# Shaping a nanobody against Sm D2

Our target was small nuclear ribonucleoprotein Sm D2: MSDPKIQDLLNKPRSELTEYEVGLVEEYEFTTGPLSLLQTATRTHTQVLISCRNNRKILARVKAFDRHCNMVLENVKEMWTEKPKGGKGRGVNKDRFISKMFLRGDSVILVLLS

We started from this nanobody, numbered sequentially along its chain: EVQLLESGGGLVQPGGSLRLSCAASGRTSGVVITAWFRQAPGKERELVSEINLGRRTDYADSVKGRFTISRDNSKNTLYLQMNSLKPEDTAVYYCNADFPRGTELVEYWGQGTLVTVSS

Here is the predicted structure of the unmutated complex.
Amino acid sequence: MSDPKIQDLLNKPRSELTEYEVGLVEEYEFTTGPLSLLQTATRTHTQVLISCRNNRKILARVKAFDRHCNMVLENVKEMWTEKPKGGKGRGVNKDRFISKMFLRGDSVILVLLS
Amino acid sequence: EVQLLESGGGLVQPGGSLRLSCAASGRTSGVVITAWFRQAPGKERELVSEINLGRRTDYADSVKGRFTISRDNSKNTLYLQMNSLKPEDTAVYYCNADFPRGTELVEYWGQGTLVTVSS
């Protein structure tokens, strides 16, 4: 349970907070909220597996993230399956390497520590 | 294409201050990470400070409390305010930035500016 001061800060618009107070709120949110997995991965340099809405899977290290799940990713392996035009034959698994990329949070379905 | 140009280096006595600037020109929209690195003679280049997503800042332990990184987006300029300078801060300081290009981030470096701290 947060102390009374953090609850007061959480009830204010971010525009009314000082930079120091924003830092307190973000630390609380990143250690106790649903984004704690990203904070852990960033701090420990652990790879994550990310499922995206465009049927891509991404294996990468998280360099940075924000409260909207936007991410800077490094050593990225992007993976997907392509089906042949006309539907004949098996789908083909594809991948590519990207040394660093920006991933929009609205593309993210699921993040797992790998 | 982006070019980064550092300025503000020079000779300063121990305990003194300097402010480094890094002006970005070219296709500068969408910058994601900006940073200062330094390299002393005979040593590896090391991160000094950076501004990440959400405008979160980080500092090397050796400069915490003495250096302040900031960015003026209206001028496309990154700054490093260096206070309480020590001889061990002597190095070439490099500006570094990541800009988007399609799905990738592309890293750019400046040419460096020399800071010498000596009595």

Every structure and binding outcome here was computed rather than measured.

## CDR1 and the target's strands

We began by swapping in V32E, and the binder ended up far weaker in the prediction. Val32, in CDR1, had rested against the target's Phe102, and with glutamate the complex had no reliable pose. A charge was probably a poor partner for that aromatic ring.

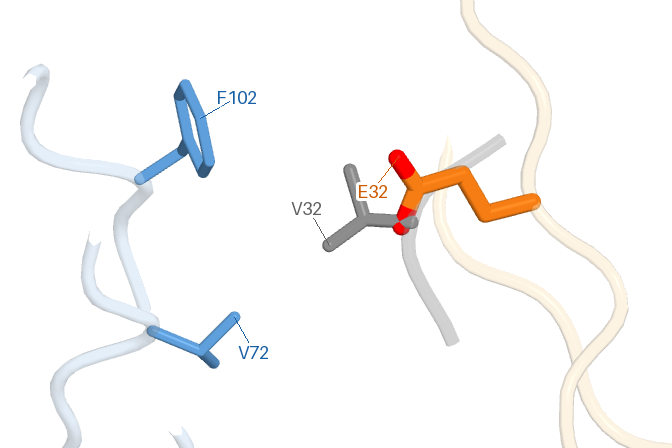
V32E overlaid on the earlier pose, with the old side chain gray, the new one orange, and target Val72 and Phe102 blue. Only one of the repeated predictions is pictured each time, with dashes for its possible hydrogen bonds; the text counts only contacts that most of the models share.

Next door, I33S was a predicted gain for binding and became the running best. Isoleucine had packed against the target's Lys63 and Val72, whereas serine made no lasting contact. Over in CDR3, Leu105 left target Val72, but Thr103 now packed on target Met101 and formed a backbone hydrogen bond with target Phe102. The smaller residue may have let that loop settle against the strand.

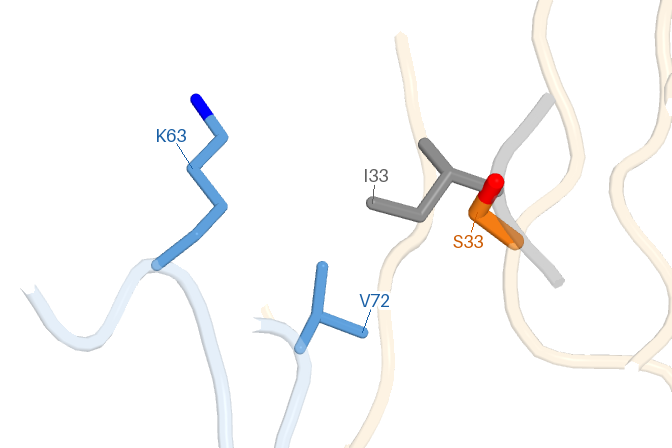
I33S beside target Lys63 and Val72.

## CDR2 and the nearby charge pairs

Our calculations indicated that R56P strongly disfavored complex formation. Arg56, in CDR2, had hydrogen-bonded to the target's Gln39, and proline left no credible docking arrangement. Its ring restricts the backbone and removes the amide hydrogen, so it may have distorted the loop.

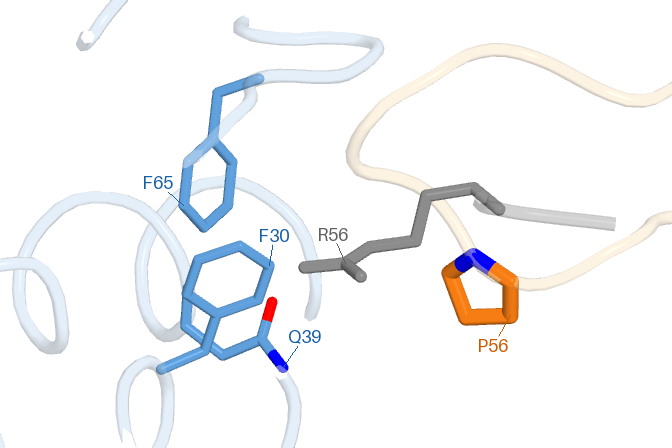
R56P overlaid on the earlier pose, near target Phe30, Gln39 and Phe65.

With E50Q and D98N swapped in together, the modelled binder ended up much weaker. Glu50 in CDR2 had only grazed the target's Lys63, while Asp98 in CDR3 had formed a salt bridge with target Lys100. The amides kept roughly the same shapes without the charges, and no dependable pose emerged. Charge pairing probably mattered, though we could not separate the two swaps.

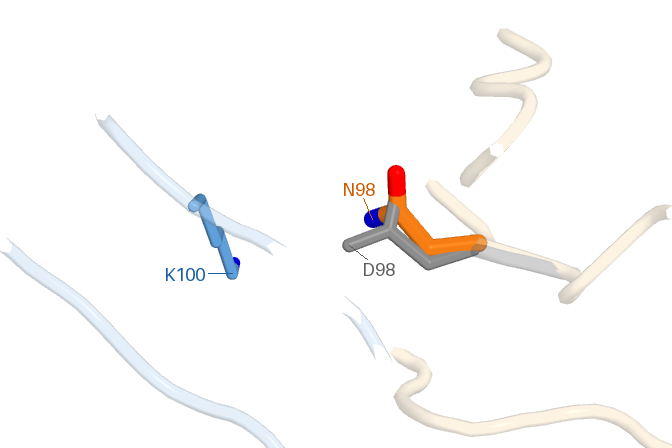
D98N overlaid on the earlier pose, near target Lys100.

The pair N52F and D98Y was a large predicted loss for binding. Asn52 in CDR2 had sat against the target's Ala64, and Asp98 had paired with target Lys100. With aromatic rings at both sites, the binder could not be placed with confidence. Crowding, the missing charge, or both could have been responsible.

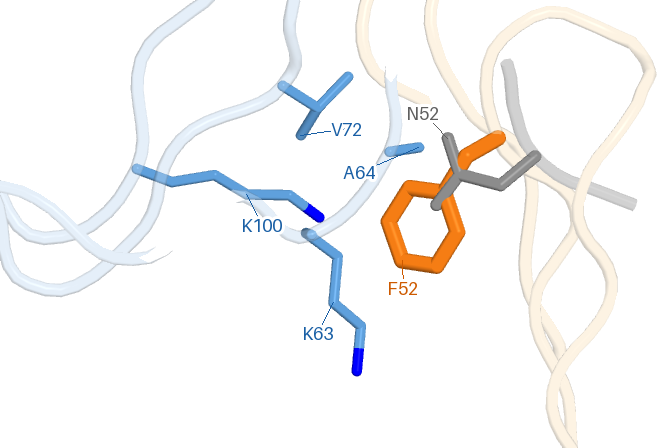
N52F with target Lys63, Ala64, Val72 and Lys100.

## The strand surface beneath CDR2 and CDR3

The calculations indicated that L53T weighed heavily against complex formation. Leu53, in CDR2, had nestled among the target's Ala64, Phe65, Asp66, Asn70, Met71 and Val72. Threonine gave no reliable pose, plausibly because a shorter, more polar side chain could not fill that patch.

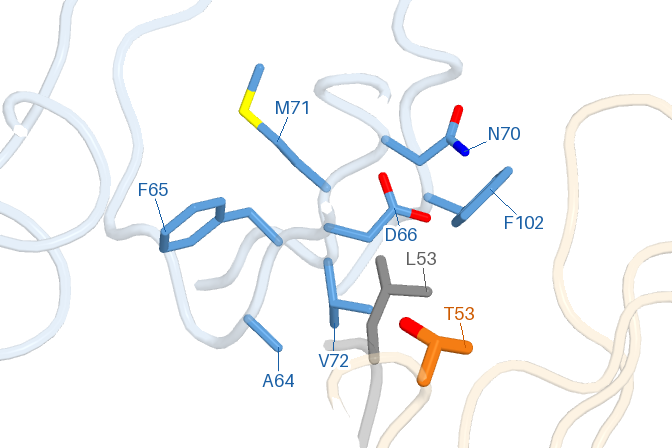
L53T overlaid on the earlier pose, near target Ala64, Phe65, Met71 and Val72.

One position along, we swapped in G54R, and the binder ended up weaker by prediction. Gly54 had just brushed the target's Glu26, Phe30, Phe65 and Asp66. Arginine packed on the last three and hydrogen-bonded to target Gln39 and the Phe65 backbone. The binder's Arg56 also gained a salt bridge to target Glu26, and Leu105 regained target Val72.

Why, then, the decline? The binder's Asn52 lost target Ala64, and Leu53 lost target Met71 and Val72. The added bulk seemed to shift the loop, trading valuable packing for less useful contacts.

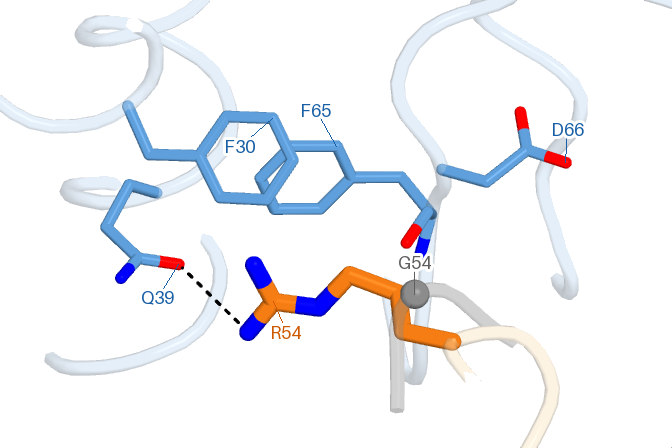
G54R with target Phe30, Gln39, Phe65 and Asp66.

L53G was a severe loss for computed binding. Glycine removed the whole side chain that had lain across the target's strands, and the binder found no convincing position. The swap likely left a gap and loosened the loop.

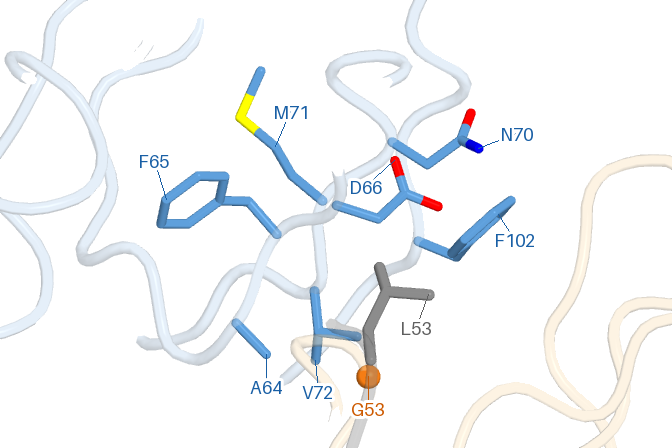
L53G overlaid on the earlier pose, near target Ala64, Phe65, Met71 and Val72.

Turning to CDR3, our calculations indicated that L105F sharply disfavored the complex. Leu105 had packed along the target's Lys100, Met101 and Phe102. Phenylalanine was hydrophobic too, yet gave no trustworthy pose, suggesting that its larger, flat ring did not fit.

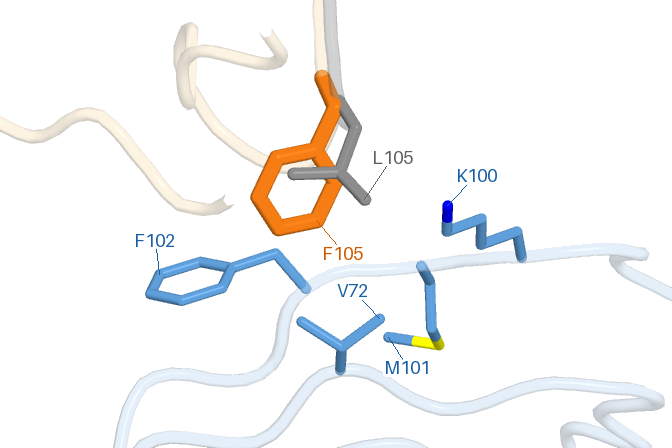
L105F overlaid on the earlier pose, near target Val72, Lys100, Met101 and Phe102.

Swapping in L53I with R55G left a far weaker predicted binder, without a dependable pose. Isoleucine branches closer to the backbone than leucine, which may have spoiled the fit around target Ala64 and Val72. Meanwhile, glycine removed the salt bridge from CDR2's Arg55 to Glu19, on a target helix. Either change could have done the damage.

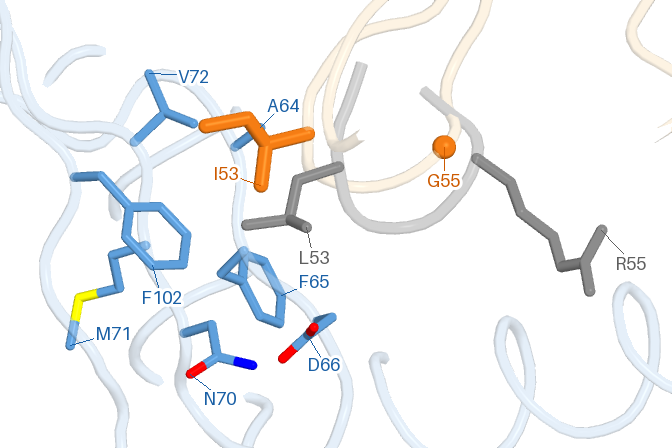
L53I and R55G overlaid on the earlier pose, near target Ala64, Phe65, Met71 and Val72.

G54L was a major predicted loss for binding. Where glycine had lightly touched the target around Phe65 and Asp66, leucine yielded no credible complex. As with arginine, the turn may have lacked room for a side chain, or needed a backbone shape that glycine adopts most easily.

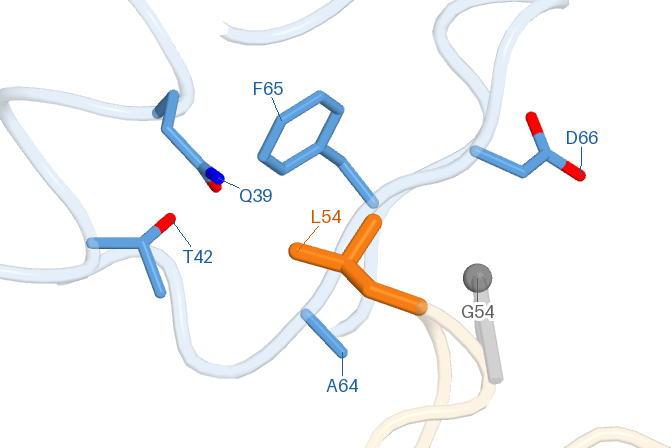
G54L overlaid on the earlier pose, near target Ala64, Phe65 and Asp66.

Our modelling indicated that L105K strongly disfavored complex formation. Leucine's packing along the target strand gave way to an uncertain pose. Lysine would have brought a positive charge near target Lys100, and like phenylalanine it lacked the compact shape that this spot seemed to prefer.

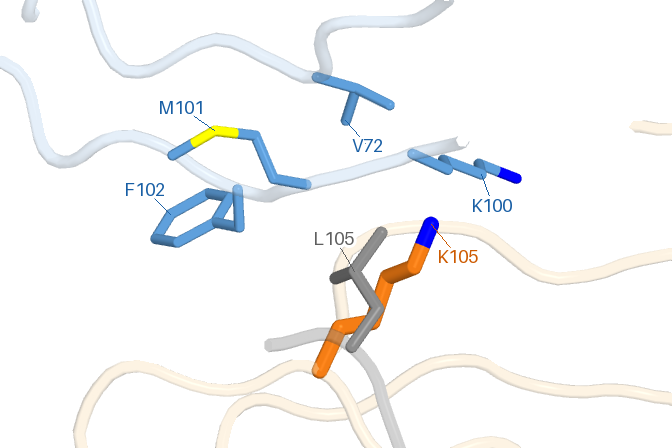
L105K overlaid on the earlier pose, near target Val72, Lys100, Met101 and Phe102.

When we swapped in L53R, the binder ended up much weaker in the calculations. Leucine's broad contact with the target's strands was replaced by no reliable arrangement at all. Arginine's long, charged side chain presumably fitted this patch no better than the smaller replacements had.

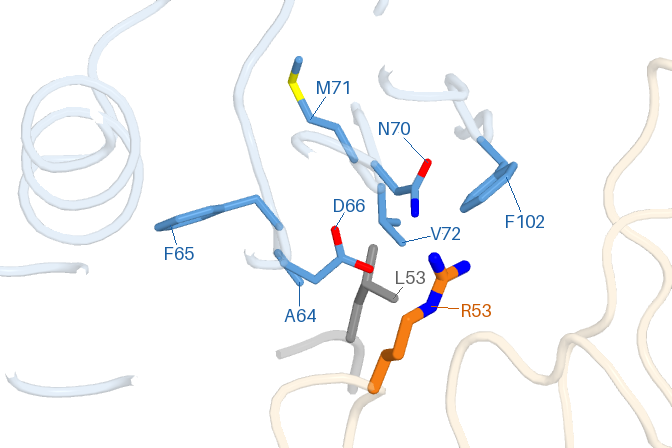
L53R overlaid on the earlier pose, near target Ala64, Asp66, Met71 and Val72.

## The flanks of CDR2 and CDR3

R55K with R56H was about binding-neutral in the prediction, so we kept the running best. Lys55 only skimmed the target's Glu19, where arginine had made a salt bridge. His56 exchanged the hydrogen bond to target Gln39 for packing on target Ala64 and Phe65, and the binder's Leu105 lost target Met101. These changes may have balanced out, and neither arginine appeared indispensable.

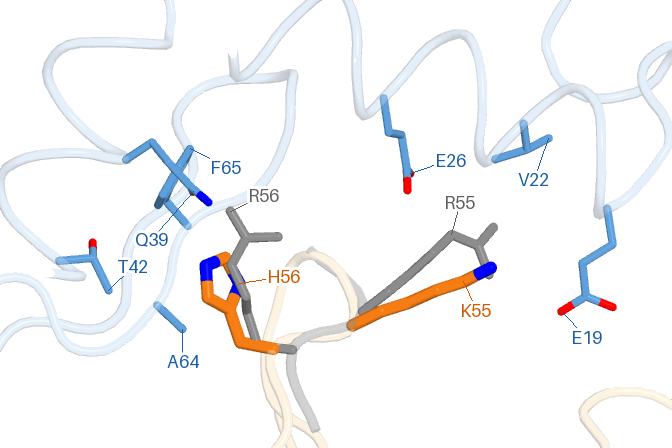
R55K and R56H with target Glu19, Gln39, Ala64 and Phe65.

Our calculations indicated that F99V favored complex formation, and this variant became the running best. Neither residue at this CDR3 position made steady contact with the target. Yet the binder's Gly54 gained a backbone hydrogen bond with target Phe65, and Arg56 gained a hydrogen bond to the backbone of target Lys63, while Val32 lost target Phe102. The effect looked indirect, perhaps a reseating of the loops around the smaller side chain.

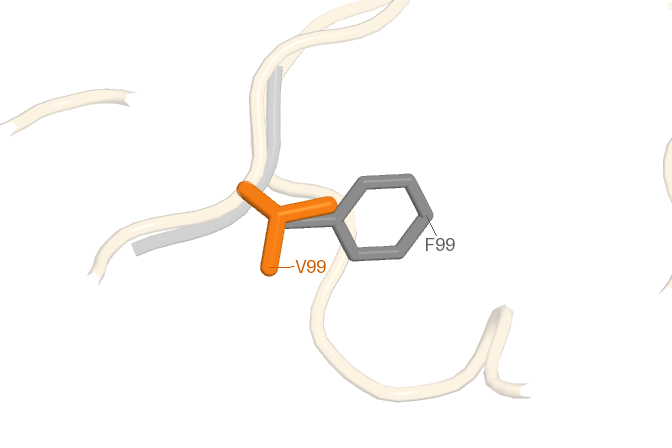
F99V, with no target residue near enough to draw.

We swapped in G54D and R56E, and the modelled binder ended up far weaker, with no convincing pose. Gly54 had held the backbone bond to target Phe65, and Arg56 had packed on target Thr42 and Ala64 while bonding to the Lys63 backbone. Aspartate may have strained the turn, and glutamate's side chain could not donate a hydrogen bond. Their separate effects remained unknown.

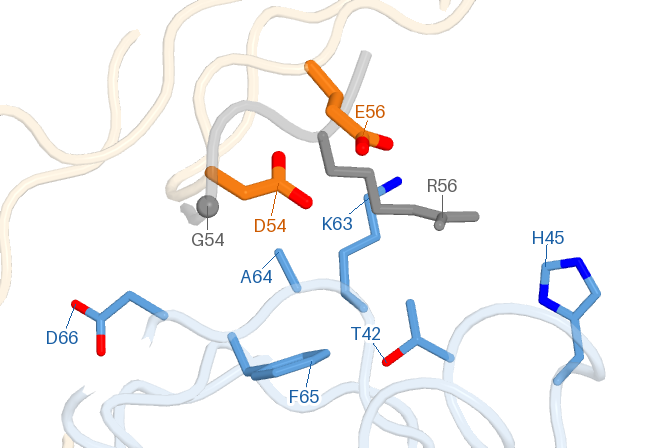
G54D and R56E with target Thr42, Lys63, Ala64, Phe65 and Asp66.

E50A with R56D was a large loss for predicted binding, again without a trustworthy pose. Alanine removed the salt bridge that Glu50 by then made with the target's Lys63. Aspartate likely lacked arginine's reach toward target Thr42 and Ala64, as well as its hydrogen-bond donors. We could not assign the loss to either alone.

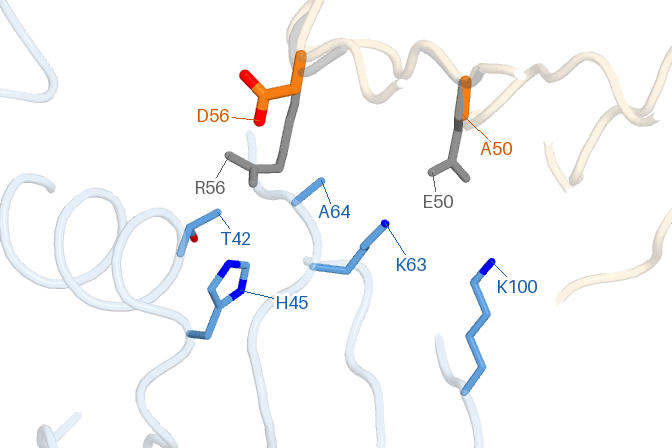
E50A and R56D overlaid on the earlier pose, near target Thr42, Lys63, Ala64 and Lys100.

The calculations indicated that R56K with D98E favored complex formation, making this variant the running best. Lys56 kept arginine's packing and its bond to the target backbone, and added packing on target Lys63 despite their like charges. Glu98 preserved the salt bridge to target Lys100, and the binder's Leu105 regained target Val72. Both swaps kept the charge while adjusting the reach, which may have refined the fit, but neither was tested alone.

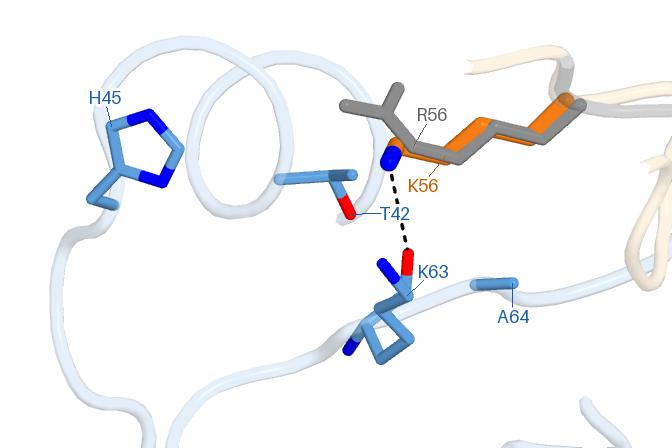
R56K with target Thr42, His45, Lys63 and Ala64.

Swapping in G102P left the binder much weaker by prediction. The binder's Gly102, in CDR3, had made only glancing contact with the target's Phe102, yet proline gave no reliable pose. That slight contact hardly explained the loss, which more likely came from forcing the loop into a different shape.

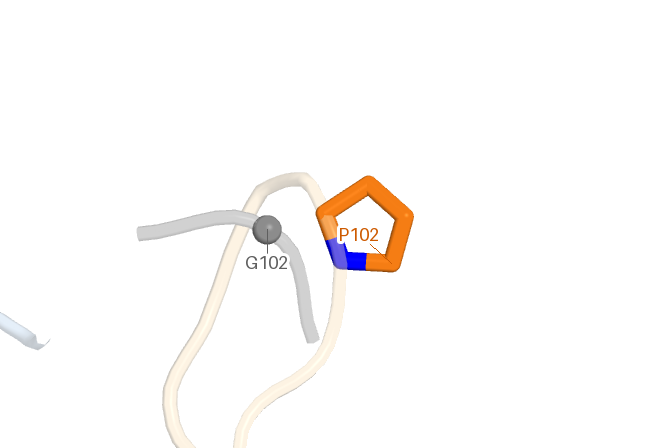
G102P overlaid on the earlier pose, with no target residue near enough to draw.

## The whole interface

The best design overall carried I33S, R56K, D98E and F99V. It was predicted to bind far better than the start, with moderate confidence in the modelled interface.

Its sequence was: EVQLLESGGGLVQPGGSLRLSCAASGRTSGVVSTAWFRQAPGKERELVSEINLGRKTDYADSVKGRFTISRDNSKNTLYLQMNSLKPEDTAVYYCNAEVPRGTELVEYWGQGTLVTVSS

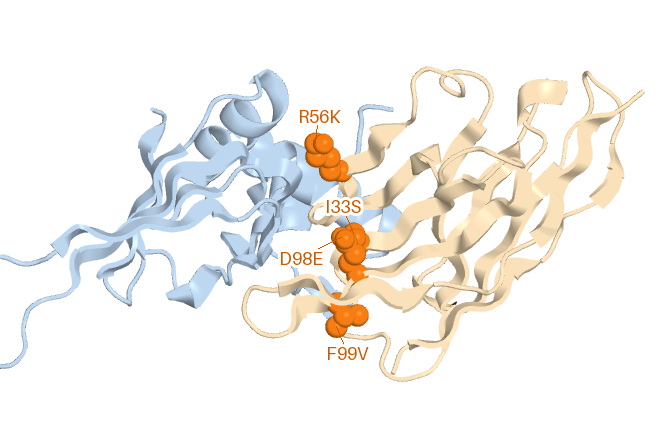
The final complex, with the target pale blue, the binder pale orange, and side chains that differ from the start as orange spheres.

So what did Sm D2 want? The predictions favored compact hydrophobic side chains on its strands: the binder's Leu53 on the patch around target Ala64, Phe65, Met71 and Val72, and Leu105 against target Val72, Lys100 and Phe102. No replacement tried for either leucine held up. The binder's Gly54 and Thr103 added backbone hydrogen bonds to target Phe65 and Phe102, respectively.

Around that core, the predictions favored complementary charges. The binder's Glu50 and Asp58 met target Lys63, an acid at binder position 98 met target Lys100, and Arg55 met target Glu19, although that last pairing seemed negotiable. Binder position 56 suited a long hydrogen-bond donor, while positions 33 and 99 did better with smaller residues, even without touching the target.

On the binder, the predictions argued against glutamate at 32, a side chain at 54, and proline at 56 or 102. Less directly, the paired swaps cautioned against acids at 56 and against removing the charges at 50 and 98.